# Designing a nanobody against Cas2

The target is the CRISPR-associated endoribonuclease Cas2 from Pyrococcus furiosus.

Target sequence: MYIVVVYDVGVERVNKVKKFLRMHLNWVQNSVFEGEVTLAEFERIKEGLKKIIDENSDSVIIYKLRSMPPRETLGIEKNPIEEII

Starting nanobody, numbered sequentially along its chain: QVQLQESGGGLVQAGGSLRLSCTTSGFTSSNFLMSWFRQAPGEEREFVGEILNVLGLTRYADSVKGRFTISRDNAKNTFYLQMNSLKTEDTAVYYCARLGGAVFSGDNLSDYDPWGQGTQVTVSS

All structures and changes in binding described here are computed predictions rather than experimental observations.

## CDR3 and its surroundings

What does Val103Ile/Asn108Ser do to the starting binder?

Predicted binding is weaker, so the starting sequence remains the working design. Like valine, Ile103 lies against the target's Lys46, Leu49, Lys50 and Ile53. It adds packing against target Val60 but loses its backbone hydrogen bond to that residue, while binder Ala102 gains one. Binder Leu57 also leaves target Leu74, and position 108 makes no lasting contact either way. These mixed changes do not single out a cause.

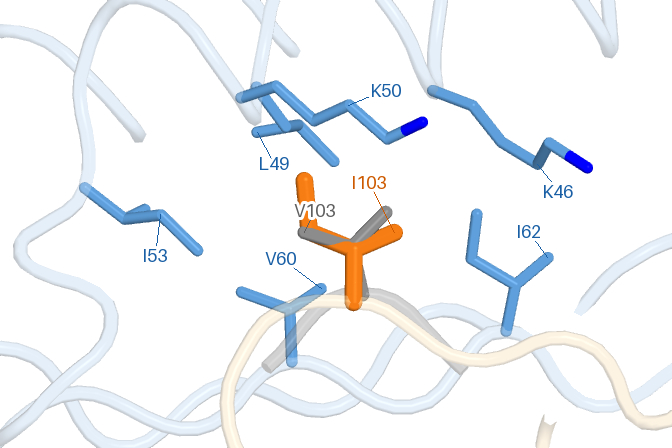
Val103Ile beside target Lys46, Leu49, Lys50 and Ile53, with the old side chain gray, the new one orange and target residues blue. Throughout, dashed lines are the polar contacts of just the one model drawn; a bond that most other predictions lack is treated as absent in the text.

How does Val103Ile/Phe104Ser/Ser105Thr compare?

It is predicted to stabilize the complex slightly and becomes the working design. Ser104 keeps the backbone hydrogen bonds that phenylalanine makes with target Val60 and Ile62, so this pairing needs no ring. Thr105 packs against target Ile62, which serine only grazes, perhaps thanks to its extra methyl group. Ile103 rests on target Leu49, Lys50 and Ile53. No single replacement can take the credit.

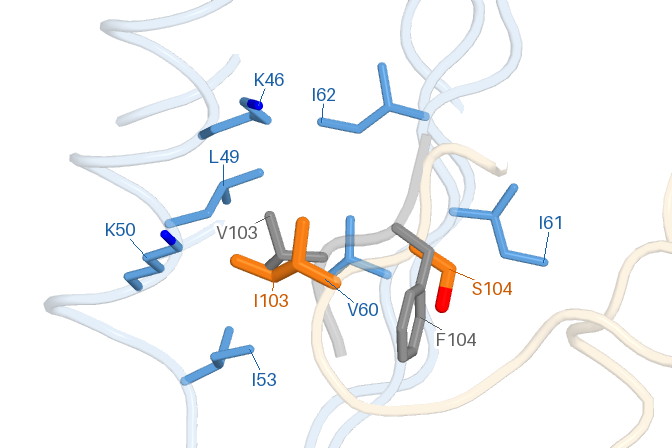
Val103Ile and Phe104Ser near target Leu49, Ile53, Val60 and Ile62.

What follows from Leu57Val/Ile103Arg?

Predicted binding is far weaker, and the pair is dropped. In the working design, Leu57 touches target Tyr63 and Leu74, while Ile103 meets a largely nonpolar patch. Shortening one and charging the other plausibly spoils both contacts, though the new complex is too uncertain to interpret.

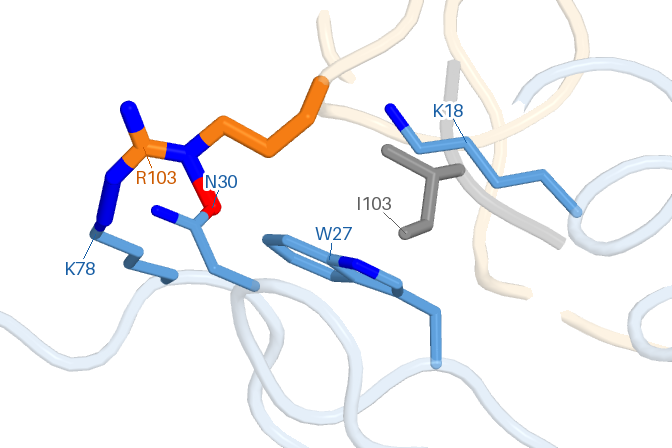
Ile103Arg, with the old binder laid onto the new pose, near target Lys18, Trp27, Asn30 and Lys78.

What is the effect of the larger side chains in Gly101Gln/Ala102Tyr/Ser104Trp?

Predicted binding is about the same, and the working design stays. All three positions keep their backbone hydrogen bonds along target Ser59, Val60 and Ile62. Tyr102 reaches target Ile53 as well as Glu55, but binder Leu33 loses target Ile61. This stretch may tolerate bulk because it binds mainly through its backbone.

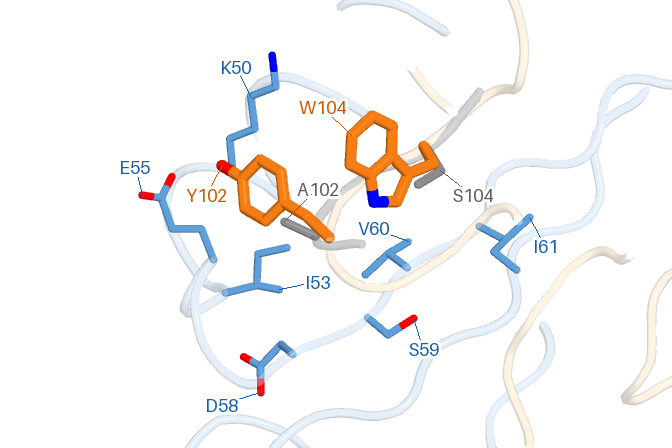
Ala102Tyr and Ser104Trp beside target Ile53, Glu55, Ser59 and Val60.

And Gly101Phe/Ala102Gly?

The predicted stability of the complex hardly changes, and neither replacement is kept. Phe101 only brushes target Asp58 and Ser59, and the backbone hydrogen bond to Ser59 passes to binder Gly100. Gly102 gives up alanine's packing against target Glu55 but adds a backbone bond to Asp58. Gains and losses appear to cancel.

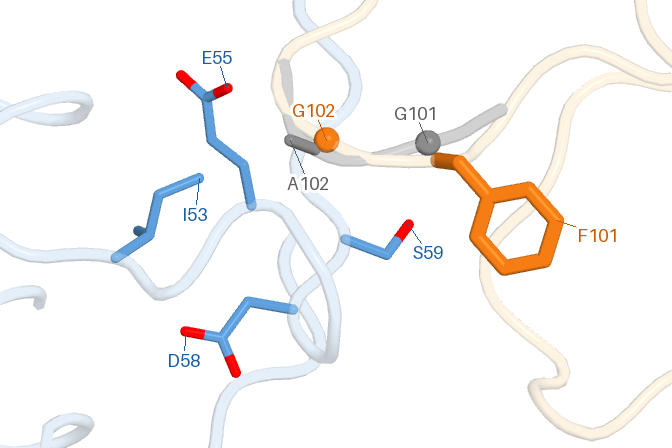
Gly101Phe and Ala102Gly with target Ile53, Glu55, Asp58 and Ser59.

## CDR1 and the contacts along the target's strands

How does the complex respond to Ser30Arg/Phe32Lys?

Predicted binding is far stronger, making this the working design. Ser30 has no steady partner, whereas Arg30 hydrogen-bonds to target Gln29 and the backbone of Asn30. Phe32 merely skims target Ile61, whereas Lys32 forms a salt bridge with target Asp8. Long, positive side chains seem to suit this polar region, although their contributions cannot be separated. The binder also shifts: its Asn31 trades hydrogen bonds with target Val6 and Ser59 for one to the Tyr7 backbone, and its Glu50 gains one to target Tyr63.

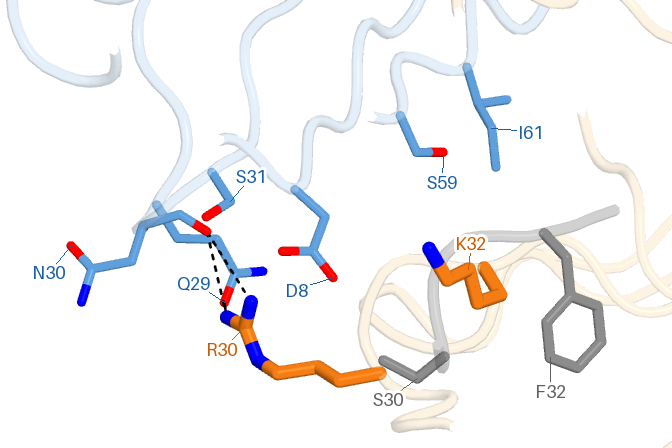
Ser30Arg and Phe32Lys near target Asp8, Gln29, Asn30 and Ile61.

What happens with the aromatic set Arg59Trp/Ser104Phe/Thr105Trp?

It is predicted to destabilize the complex greatly and is set aside. In the working design, Arg59 lies against target Tyr63 and hydrogen-bonds to the Lys64 backbone, Ser104 pairs with the target's strand, and Thr105 touches target Phe42 and Lys64. The rings may crowd this region, but no reliable arrangement emerges to confirm that.

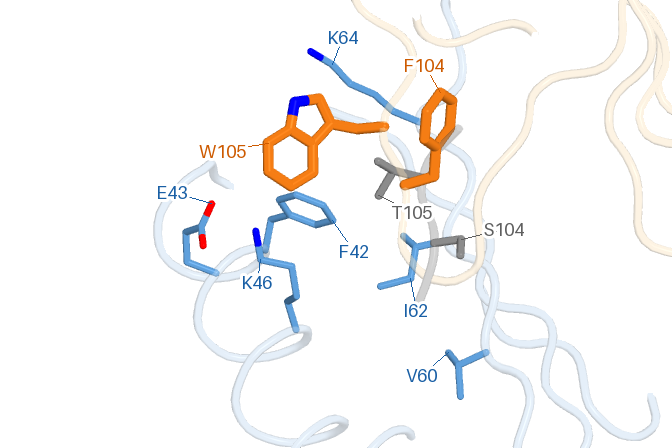
Ser104Phe and Thr105Trp near target Phe42, Val60, Ile62 and Lys64.

Where does Ile103Trp/Ser104Leu lead?

It leads to much weaker predicted binding, so the working design stands. Trp103 still meets target Leu49, Lys50 and Ile53 but loses Ile62, and Leu104 lacks serine's backbone bonds to target Val60 and Ile62. The salt bridge from binder Lys32 to target Asp8 also disappears. Since tryptophan is accommodated at 104 in an earlier design, size there is an incomplete explanation; the large ring at 103 may push the loop off the strand.

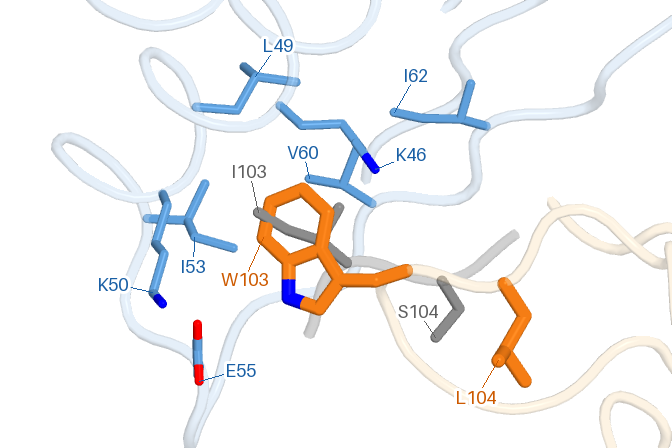
Ile103Trp and Ser104Leu beside target Leu49, Lys50, Ile53, Val60 and Ile62.

What about Arg30Gln/Ser104Leu?

This pair is predicted to destabilize the complex severely and is discarded. Glutamine is shorter than arginine and may fall short of target Gln29 and Asn30, while leucine may disturb the pairing with target Val60 and Ile62. Both ideas are tentative because the binder cannot be placed with confidence.

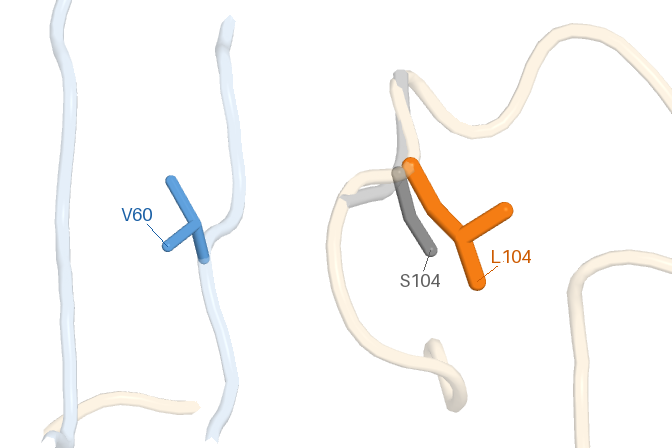
Ser104Leu beside target Val60.

## The far end of CDR3

What comes of Asn108Ser/Asp111Glu?

Predicted binding is stronger, and both replacements enter the working design. Neither position has a steady target contact before or after, so the contacts do not explain the gain. Asn108Ser also appears in the first design, with the opposite outcome, and cannot be called helpful by itself.

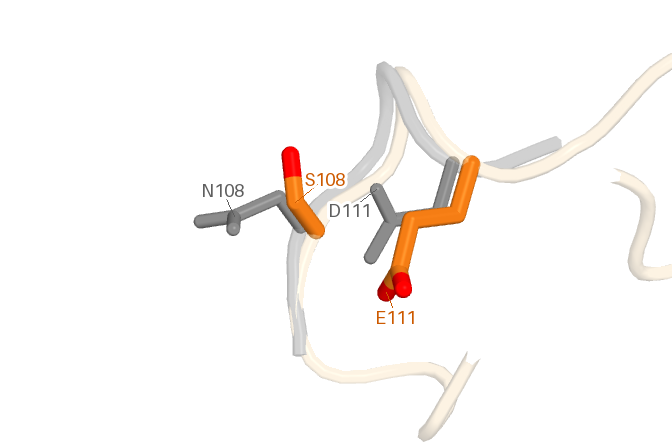
Asn108Ser and Asp111Glu, with no target residue close enough to be drawn.

How does Ile103Val/Asp107Trp fare?

It gives far weaker predicted binding and is not retained. Tryptophan cannot reproduce the salt bridge from binder Asp107 to target Lys64, and valine offers less surface to target Leu49, Lys50, Ile53 and Ile62. Either loss could matter, but the resulting geometry is unreliable.

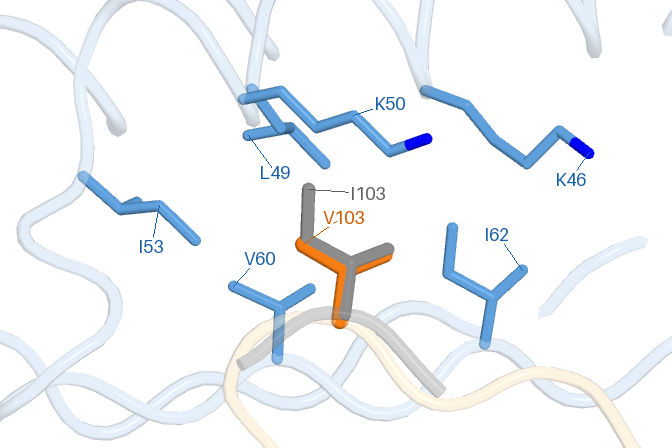
Ile103Val among target Leu49, Lys50, Ile53 and Ile62.

## Nonpolar contacts across the binding loops

What does Val54Ile/Ala102Gly/Ser104Phe change?

The combination is predicted to destabilize the complex markedly, leaving the working design in place. Ile54 touches the same target residues as valine, Val6 and Val32, and Phe104 keeps the backbone pairing. Gly102 again exchanges packing on target Glu55 for a bond to Asp58. The cost may lie farther away: despite some new packing, binder Glu50 and Arg59 lose their hydrogen bonds to target Tyr63, and binder Arg30 loses its bond to target Asn30.

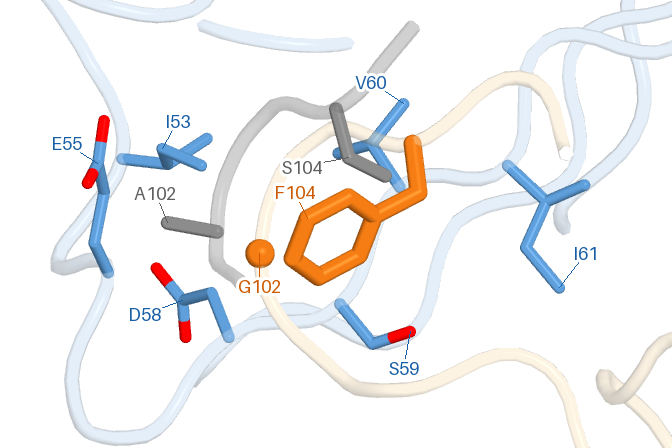
Ala102Gly and Ser104Phe near target Glu55, Asp58, Val60 and Ile61.

What is the result of Arg30Asn/Leu33Ile/Val54Ile?

Predicted binding is much weaker, and the set is dropped. Ile33 adds target Ile61 to leucine's contact with Tyr63, and Ile54 retains target Val6 and Val32. However, the shorter Asn30 loses arginine's bonds to target Gln29 and Asn30, and binder Glu50 leaves target Tyr63. New contacts elsewhere, including with target Glu77, apparently fail to compensate.

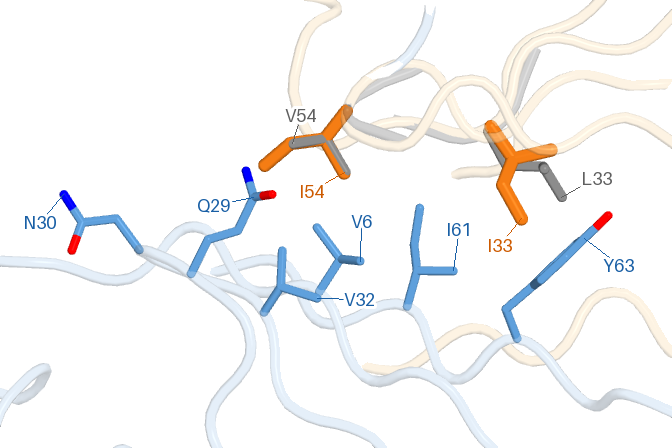
Leu33Ile and Val54Ile, with the old binder laid onto the new pose, near target Val6, Val32, Ile61 and Tyr63.

How does Leu33Val/Ile103Val/Ser104Phe affect the complex?

It is predicted to destabilize it greatly, so nothing carries forward. The valines trim side chains that touch target Tyr63 and the patch around Leu49, but the new contacts cannot be trusted. Val103 and Phe104 both engage the target in the starting binder, so any harm from them may depend on context.

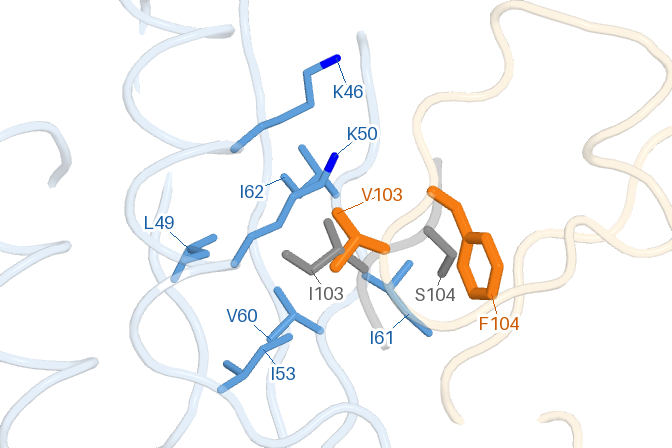
Ile103Val and Ser104Phe beside target Leu49, Ile53, Val60 and Ile62.

What happens with Asn31Phe/Leu55Met/Ile103Val?

Predicted binding is far weaker, and the working design is unchanged. Binder Asn31 sits against target Val6 and hydrogen-bonds to the Tyr7 backbone, a bond that a phenyl ring cannot make. Methionine may fit target Val32 and Leu74 differently from leucine, and valine may loosen the packing near target Leu49. Without a dependable structure, the cause remains open.

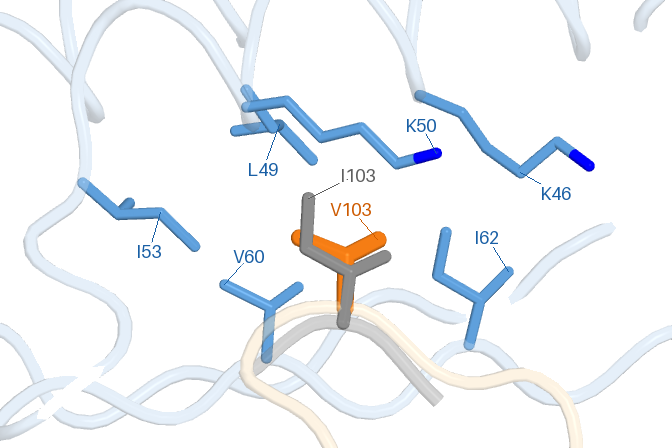
Ile103Val near target Lys46, Leu49, Lys50, Ile53 and Ile62.

## The interface as a whole

The best design carries Ser30Arg/Phe32Lys/Val103Ile/Phe104Ser/Ser105Thr/Asn108Ser/Asp111Glu. Its predicted binding is far stronger than that of the starting nanobody, and its interface is modelled with confidence.

Final sequence: QVQLQESGGGLVQAGGSLRLSCTTSGFTSRNKLMSWFRQAPGEEREFVGEILNVLGLTRYADSVKGRFTISRDNAKNTFYLQMNSLKTEDTAVYYCARLGGAISTGDSLSEYDPWGQGTQVTVSS

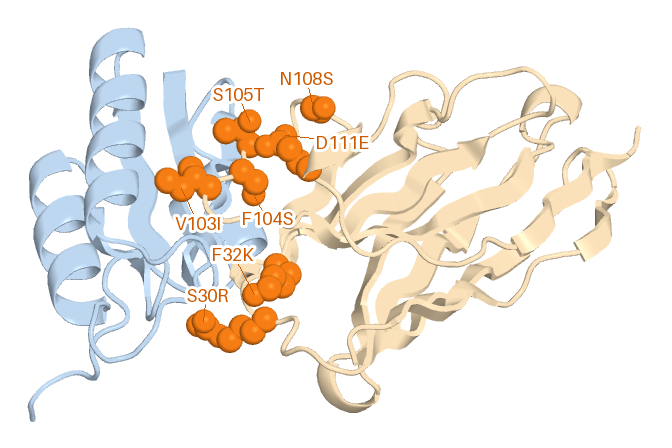
The final complex, with the target pale blue, the binder pale orange and side chains that differ from the start as orange spheres.

In the binder's CDR1, the predictions favor long, positive side chains: Arg30 for target Gln29 and Asn30, and Lys32 for target Asp8, with polar Asn31 between them. Aliphatic binder residues at 33, 52, 54, 55 and 57 cover target Val6, Val32, Tyr63 and Leu74, while binder Glu50 and Arg59 supply hydrogen bonds to Tyr63.

In CDR3, they favor backbone pairing from Ala102 and Ser104 to the target strand carrying Val60 and Ile62, and a medium-sized nonpolar side chain at 103 against target Leu49, Lys50 and Ile53. The binder's compact Thr105 and acidic Asp107 meet target Lys64. Ser108 and Glu111 are favored together, without an evident contact.

The predictions disfavor designs that shorten Arg30, put charge or a large ring at 103, or place aromatic rings at 31, 59, 105 or 107, although each such replacement is tested only alongside others. Extra packing appears to be a poor trade for the hydrogen bonds and salt bridges that position the loops.